# Fitting a minibinder to a Campylobacter CZB domain

A binder for this site on a Campylobacter CZB domain-containing protein faced a mixed chemical problem. The target's helices presented a patch of tyrosine, leucine and isoleucine, bordered by lysines and acidic residues. Covering the oily surface meant also accommodating charged groups, which are costly to take out of water without a partner.

The target sequence was: MFRENIDSVNENTQNILNQSLNITNEINISNGKIDHINLKLSGYKAILYDKFENIPDHTSCRFGKWFSSSVKDLLADNKNVIEEVSQHHQNVHNGLLKVMDVVKNEHDIKAGIATLKDVENSSKYGFEILLQAIKAVRK

The starting minibinder, 67 residues long, was: SQAEESFRLALSFLPPDAAAMLAGAVGKTPEEQDQTFADARETFKGDPDLVKRIRRAQLMFKYFMLN

Modelled complex:
């Protein structure tokens, strides 16, 4: 009886820790989605207002830091998924830099809009793949 | 729709009276949509920067809503 109560507490503690990790991963994905919305807003400011905000490098944003530090361990058995998500994430940041360049320097609004549409697709595909892979390894 | 959300977000960067006119393009035929944007450019012709932004908003609308 006493030993069974200790074992139950240990099991409940482990379940709480696993749920906390799952919630943390979902929060980081949601933060990444929010950051990509803000990048899209920066693209709209460039296209509609000629206002060119700085676009951070893909490794310096909070999603990029979380991805490189935590996701590589979580998905260590899924290196192809890690590489594909990384490519989509880089395409989002590099695509926004391209939007700024073609609008500011080439005055090519159509190319800017088309590039922004590609950025939205890369963001969508990257988060879809990442979420599916995390759900597949979730305890 | 995602295209409709993107267009409504783009409208938020325009003055409220221009945004209200252009919101009326949603759900119309392509010919009616073109006329709505043309009417907005005529209405605001005294503000060349706003006319430029309306032209860019029309391009965004076509790329997101029609393509």

The binder met the site with its first and fourth helices. Helix 1 lay along target L41, Y44 and Y49, while helix 4 ran from target D50 past I47 and L48 to I113 and K117.

All structures here were predicted, and the outcomes came from scoring their interfaces, not from measurements. Each variant was made from, and compared with, the best design so far, called the reference.

1. F64M ranked about level with the starting design. The phenylalanine on helix 4 had touched target Y44 and K117. Methionine kept only Y44, which binder A10 now also reached. A flexible nonpolar side chain seemed an adequate substitute for the ring, but the start remained the reference.

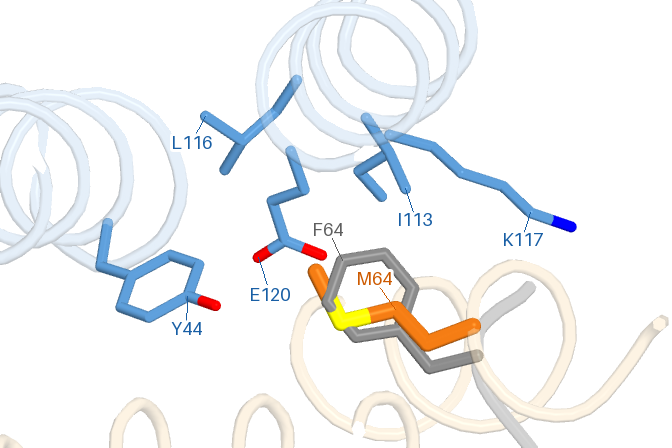
F64M near target Y44, I113 and K117, with the old side chain in gray, the new one in orange and target residues in blue. These views use one predicted model apiece and draw its polar contacts as dashes; the text counts only contacts that most of the models share.

2. R56F was predicted to destabilize the complex severely and was dropped. The arginine had formed a salt bridge with target D50, hydrogen-bonded to the backbone of I47 and rested against I109. Phenylalanine can make neither polar interaction, a likely cause of the loss, although the variant could not be placed reliably enough to read its contacts.

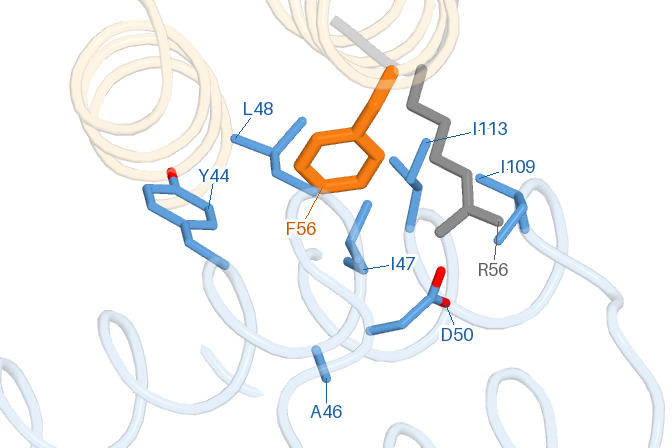
R56F laid onto the earlier design's pose, beside target I47, D50 and I109.

3. Y63W and F64L together were inferior by the score, and neither was kept. Tryptophan lay against target I113, A114 and K117, but the hydrogen bond from its backbone to K117 was gone. Leucine made no lasting contact where phenylalanine had met target Y44 and K117, though binder A10 picked up Y44. Either mutation could have been responsible.

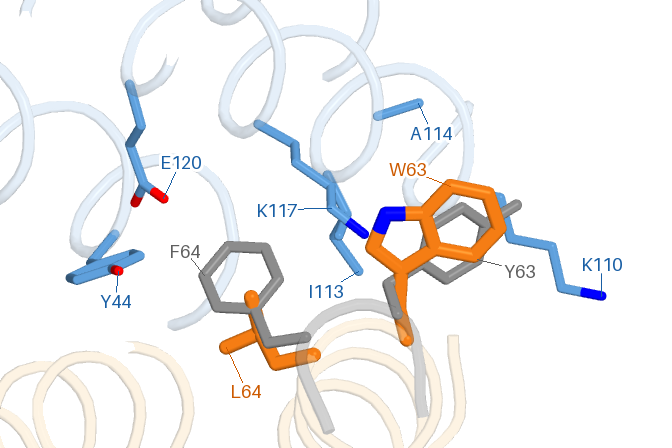
Y63W and F64L with target Y44, I113, A114 and K117.

4. S6Y left the ranking essentially unchanged, so serine stayed. Its backbone had hydrogen-bonded to target Y44, whereas tyrosine leaned on target E120 and hydrogen-bonded there. Meanwhile, binder L59 lost target K110 and binder M60 lost target I113. The gains and losses may have cancelled.

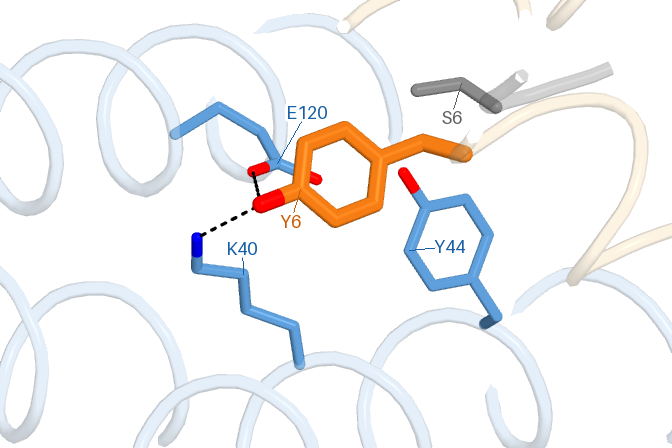
S6Y among target K40, Y44 and E120.

5. Y63E was predicted to stabilize the complex greatly, and this variant became the reference. Glutamate preserved the tyrosine's contacts with target I113 and A114, along with the backbone hydrogen bond to K117. It also lay against that lysine and formed a salt bridge with it, while binder Q2 gained a hydrogen bond to target N121. Adding a charge pair without giving up the existing contacts probably explained the gain.

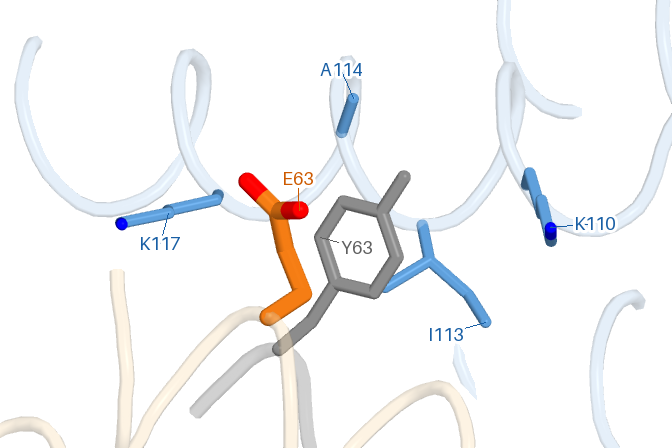
Y63E beside target I113, A114 and K117.

6. E63L ranked lower than the new reference and was set aside. Leucine touched target K110 and I113 and kept the backbone hydrogen bond to K117, but could not form the salt bridge. An added bond from the backbone of binder L66 to target K117 apparently did not make up for the missing charge.

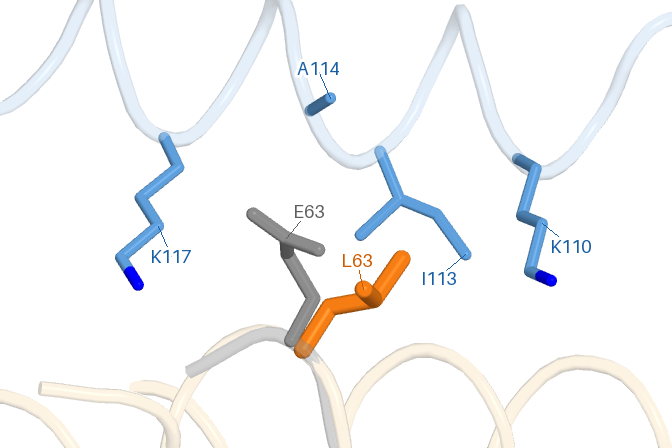
E63L with target K110, I113 and K117.

7. The variant combining L59Q and M60I was expected to be a stronger binder, and both mutations were carried forward. Glutamine gave up the leucine's contact with target K110 and only grazed I109 and I113. Isoleucine met the same nonpolar cluster as methionine: target Y44, I47, L48 and I113. Binder S6 also settled against target E120, and binder F64 against target L116. The stiffer isoleucine may have fitted the cluster better, but neither mutation was tested alone.

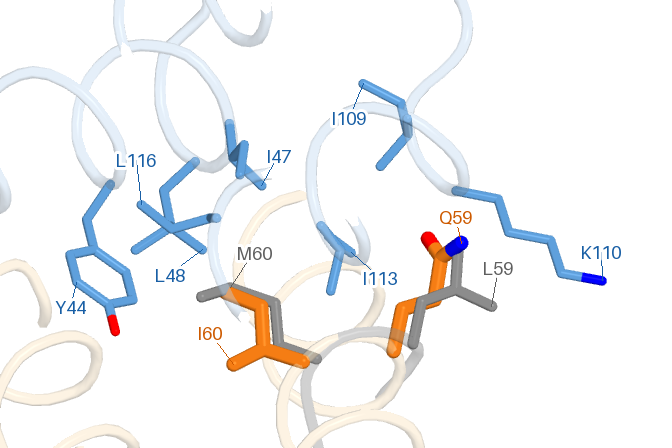
L59Q and M60I facing target Y44, I47, L48, K110 and I113.

8. I60V was predicted to destabilize the complex, so isoleucine was retained. Valine, shorter by one carbon, still reached target Y44 and I113 but lost I47 and L48, and binder S6 no longer nestled against target E120. Since both side chains branch next to the backbone, the difference suggested that reach mattered here.

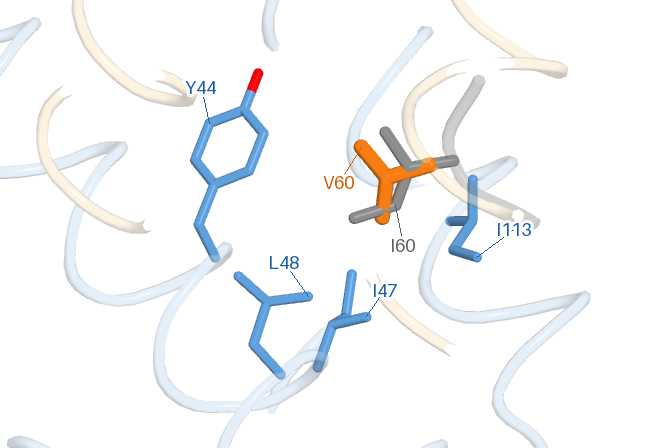
I60V among target Y44, I47, L48 and I113.

9. Pairing A57M with Q59L made no appreciable difference to the score, and the reference stood. Methionine rested on target L48, which alanine had scarcely reached, and leucine recovered target K110. Close contact with target E120 passed from binder S6 to F64. The extra nonpolar contact brought no evident net benefit.

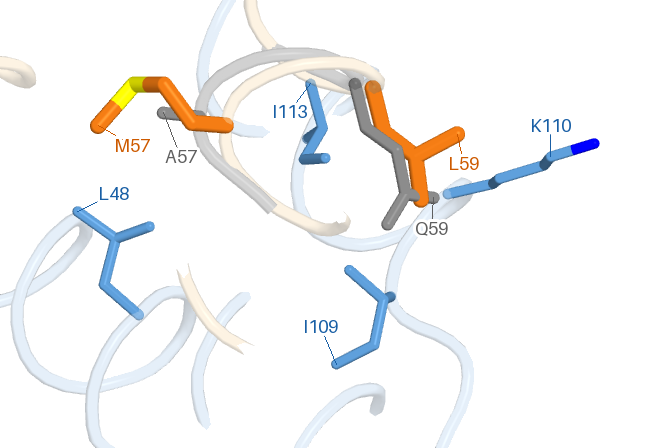
A57M and Q59L near target L48, I109, K110 and I113.

10. With E63V, the design was expected to be a weaker binder, and glutamate stayed. Valine held on to target I113 and the backbone hydrogen bond to K117, but lost A114 as well as the salt bridge and side-chain contact with K117. Like leucine before it, valine pointed to negative charge as the useful feature at this position.

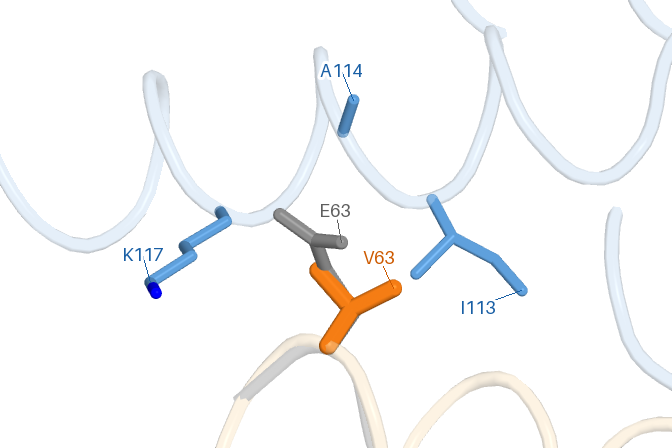
E63V beside target I113, A114 and K117.

11. The double mutation K52H and R53F ranked lower and was discarded. Histidine, usually neutral, only brushed target D50, where lysine had made a salt bridge. Phenylalanine sat against target Y49, as arginine had. Helix 1 contacts changed too: binder Q2 left target K124 for K33, I37 and K40, and binder S6 lost target E120. Removing positive charge near D50 was a plausible cause, though this variant could not separate the mutations.

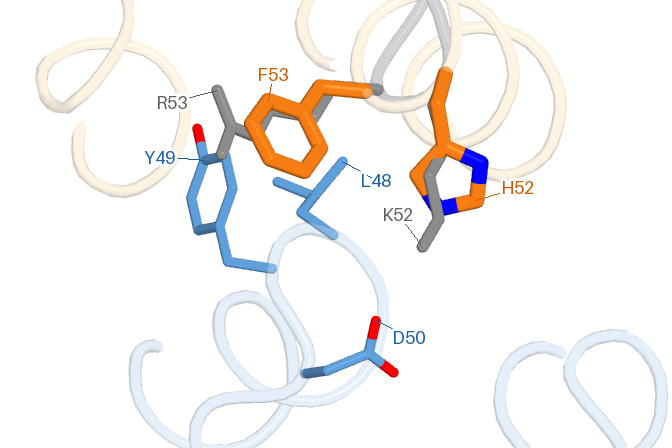
K52H and R53F with target L48, Y49 and D50.

12. R53I alone scored on a par with the reference and was not adopted. Isoleucine kept target Y49 and added L48. Helix 1 again lost its Q2 and S6 contacts with target K124 and E120, while forming others with target I37, E120 and S123. Binder R53 thus appeared replaceable, hinting that the previous loss came from changing K52 or from the bulk of phenylalanine.

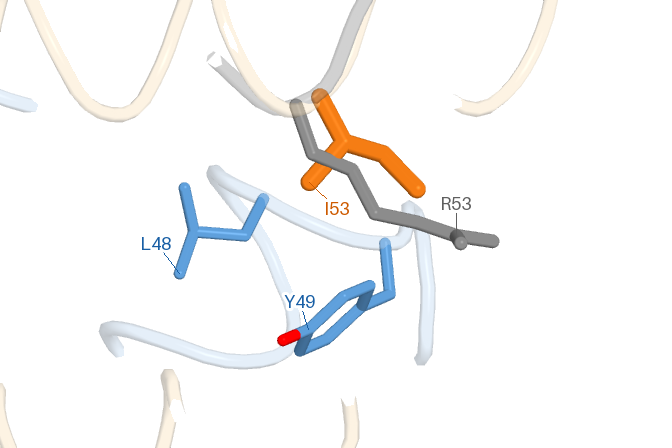
R53I next to target L48 and Y49.

13. F13Y ranked neither higher nor lower to any real degree, leaving the reference in place. Phenylalanine had spanned target L41, Y44, K45, L48 and Y49, with its backbone hydrogen-bonded to Y49. Tyrosine touched only K45 and Y49 and hydrogen-bonded to K45, as other helix 1 contacts rearranged. The phenylalanine's broad footprint seemed to be worth less than it looked.

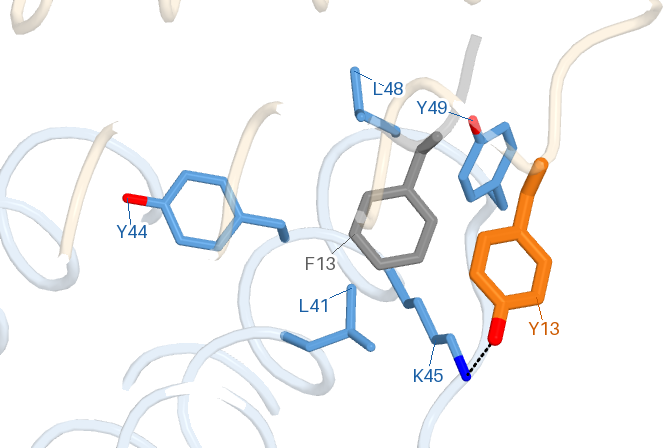
F13Y among target L41, Y44, K45, L48 and Y49.

14. Q2D had little effect on predicted stability, and glutamine was kept. It had touched target K124 and hydrogen-bonded to N121, whereas aspartate lay by target I37. Binder A3, E5 and S6 found new partners, and binder L9 lost target Y44. The beginning of helix 1 appeared to have several arrangements of similar merit.

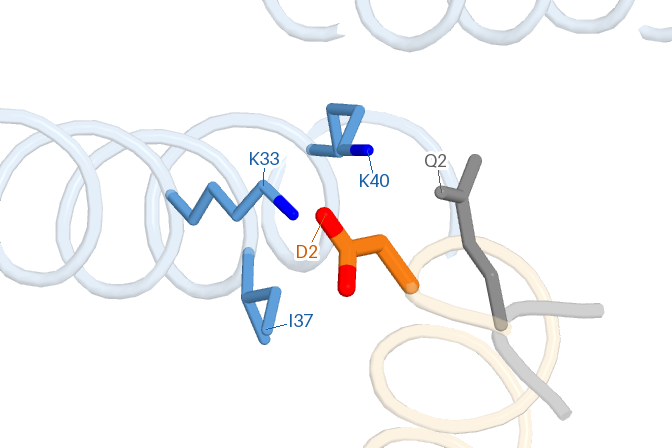
Q2D near target K33, I37 and K40, with the old binder laid onto the new pose.

15. F13A was superior by the score and became the reference. Alanine surrendered all of the ring's contacts but kept the backbone hydrogen bond to target Y49. Neighboring binder L14 now reached target L48, while binder E63 and F64 lost target A114 and L116, respectively. Removing the ring may have let the binder sit more comfortably, but the contacts alone did not explain the gain.

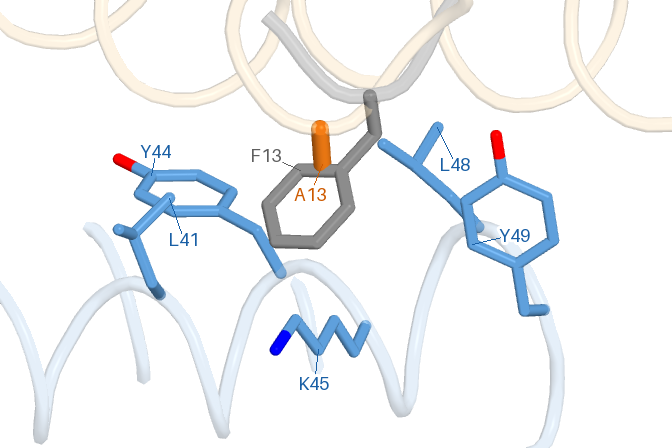
F13A with target L41, Y44, K45, L48 and Y49.

16. I60L was expected to weaken binding and was not kept. Leucine has the same atoms as isoleucine, yet it behaved like valine, retaining target Y44 and I113 while losing I47 and L48. Spanning this cluster seemed to depend on where the side chain branched as well as on its size.

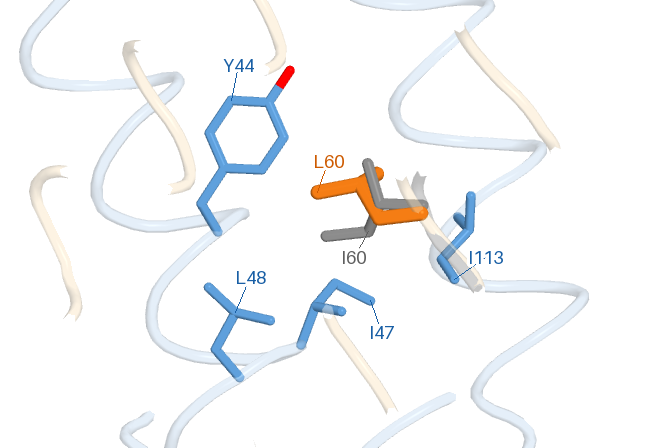
I60L facing target Y44, I47, L48 and I113.

17. S12V roughly tied with the reference, so serine remained. Valine made firm contact with target L41, which serine had only skimmed. Valine and leucine are chemically well matched, but this contact was perhaps too peripheral to matter.

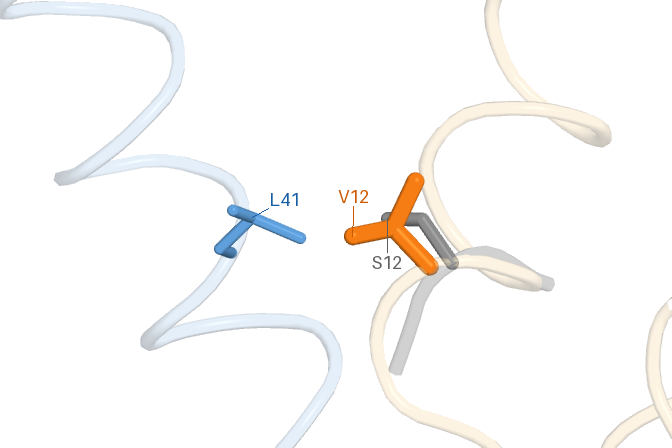
S12V beside target L41.

18. Q59M was predicted to leave the complex about as stable as before, and the reference held. Methionine lay across target I109, K110 and I113, where glutamine had made only glancing contact. As with the earlier return to leucine, a more nonpolar residue at this position offered no clear advantage.

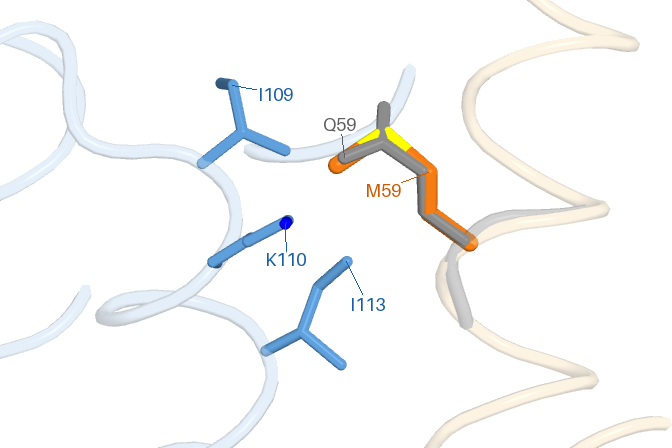
Q59M near target I109, K110 and I113.

The best design overall carried F13A, L59Q, M60I and Y63E. It ranked far higher than the start, and its interface was predicted with confidence.

Its sequence was: SQAEESFRLALSALPPDAAAMLAGAVGKTPEEQDQTFADARETFKGDPDLVKRIRRAQQIFKEFMLN

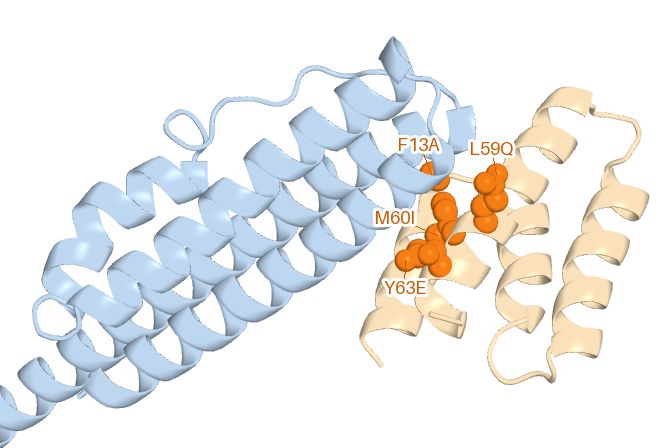
The whole final complex, with the target in pale blue, the binder in pale orange and side chains that differ from the start as orange spheres.

For this target, the predictions favored a helix with a closely fitted nonpolar center and complementary charges on either side. At the center, binder position 60 did best as isoleucine, which spanned target Y44, I47, L48 and I113. On one side, binder R56 paired with target D50 and the backbone of I47, possibly helped by the positive charge of binder K52. On the other, glutamate at binder position 63 paired with target K117 and outranked tyrosine, leucine and valine.

Around that core, the predictions preferred a small alanine to phenylalanine at binder position 13, and accepted phenylalanine or methionine at 64 against target Y44. Binder positions 2, 6, 12, 53, 57 and 59 each tolerated a change, but added contact there earned little. The choices to avoid were phenylalanine in place of R56, valine or leucine at 60, and an uncharged side chain at 63.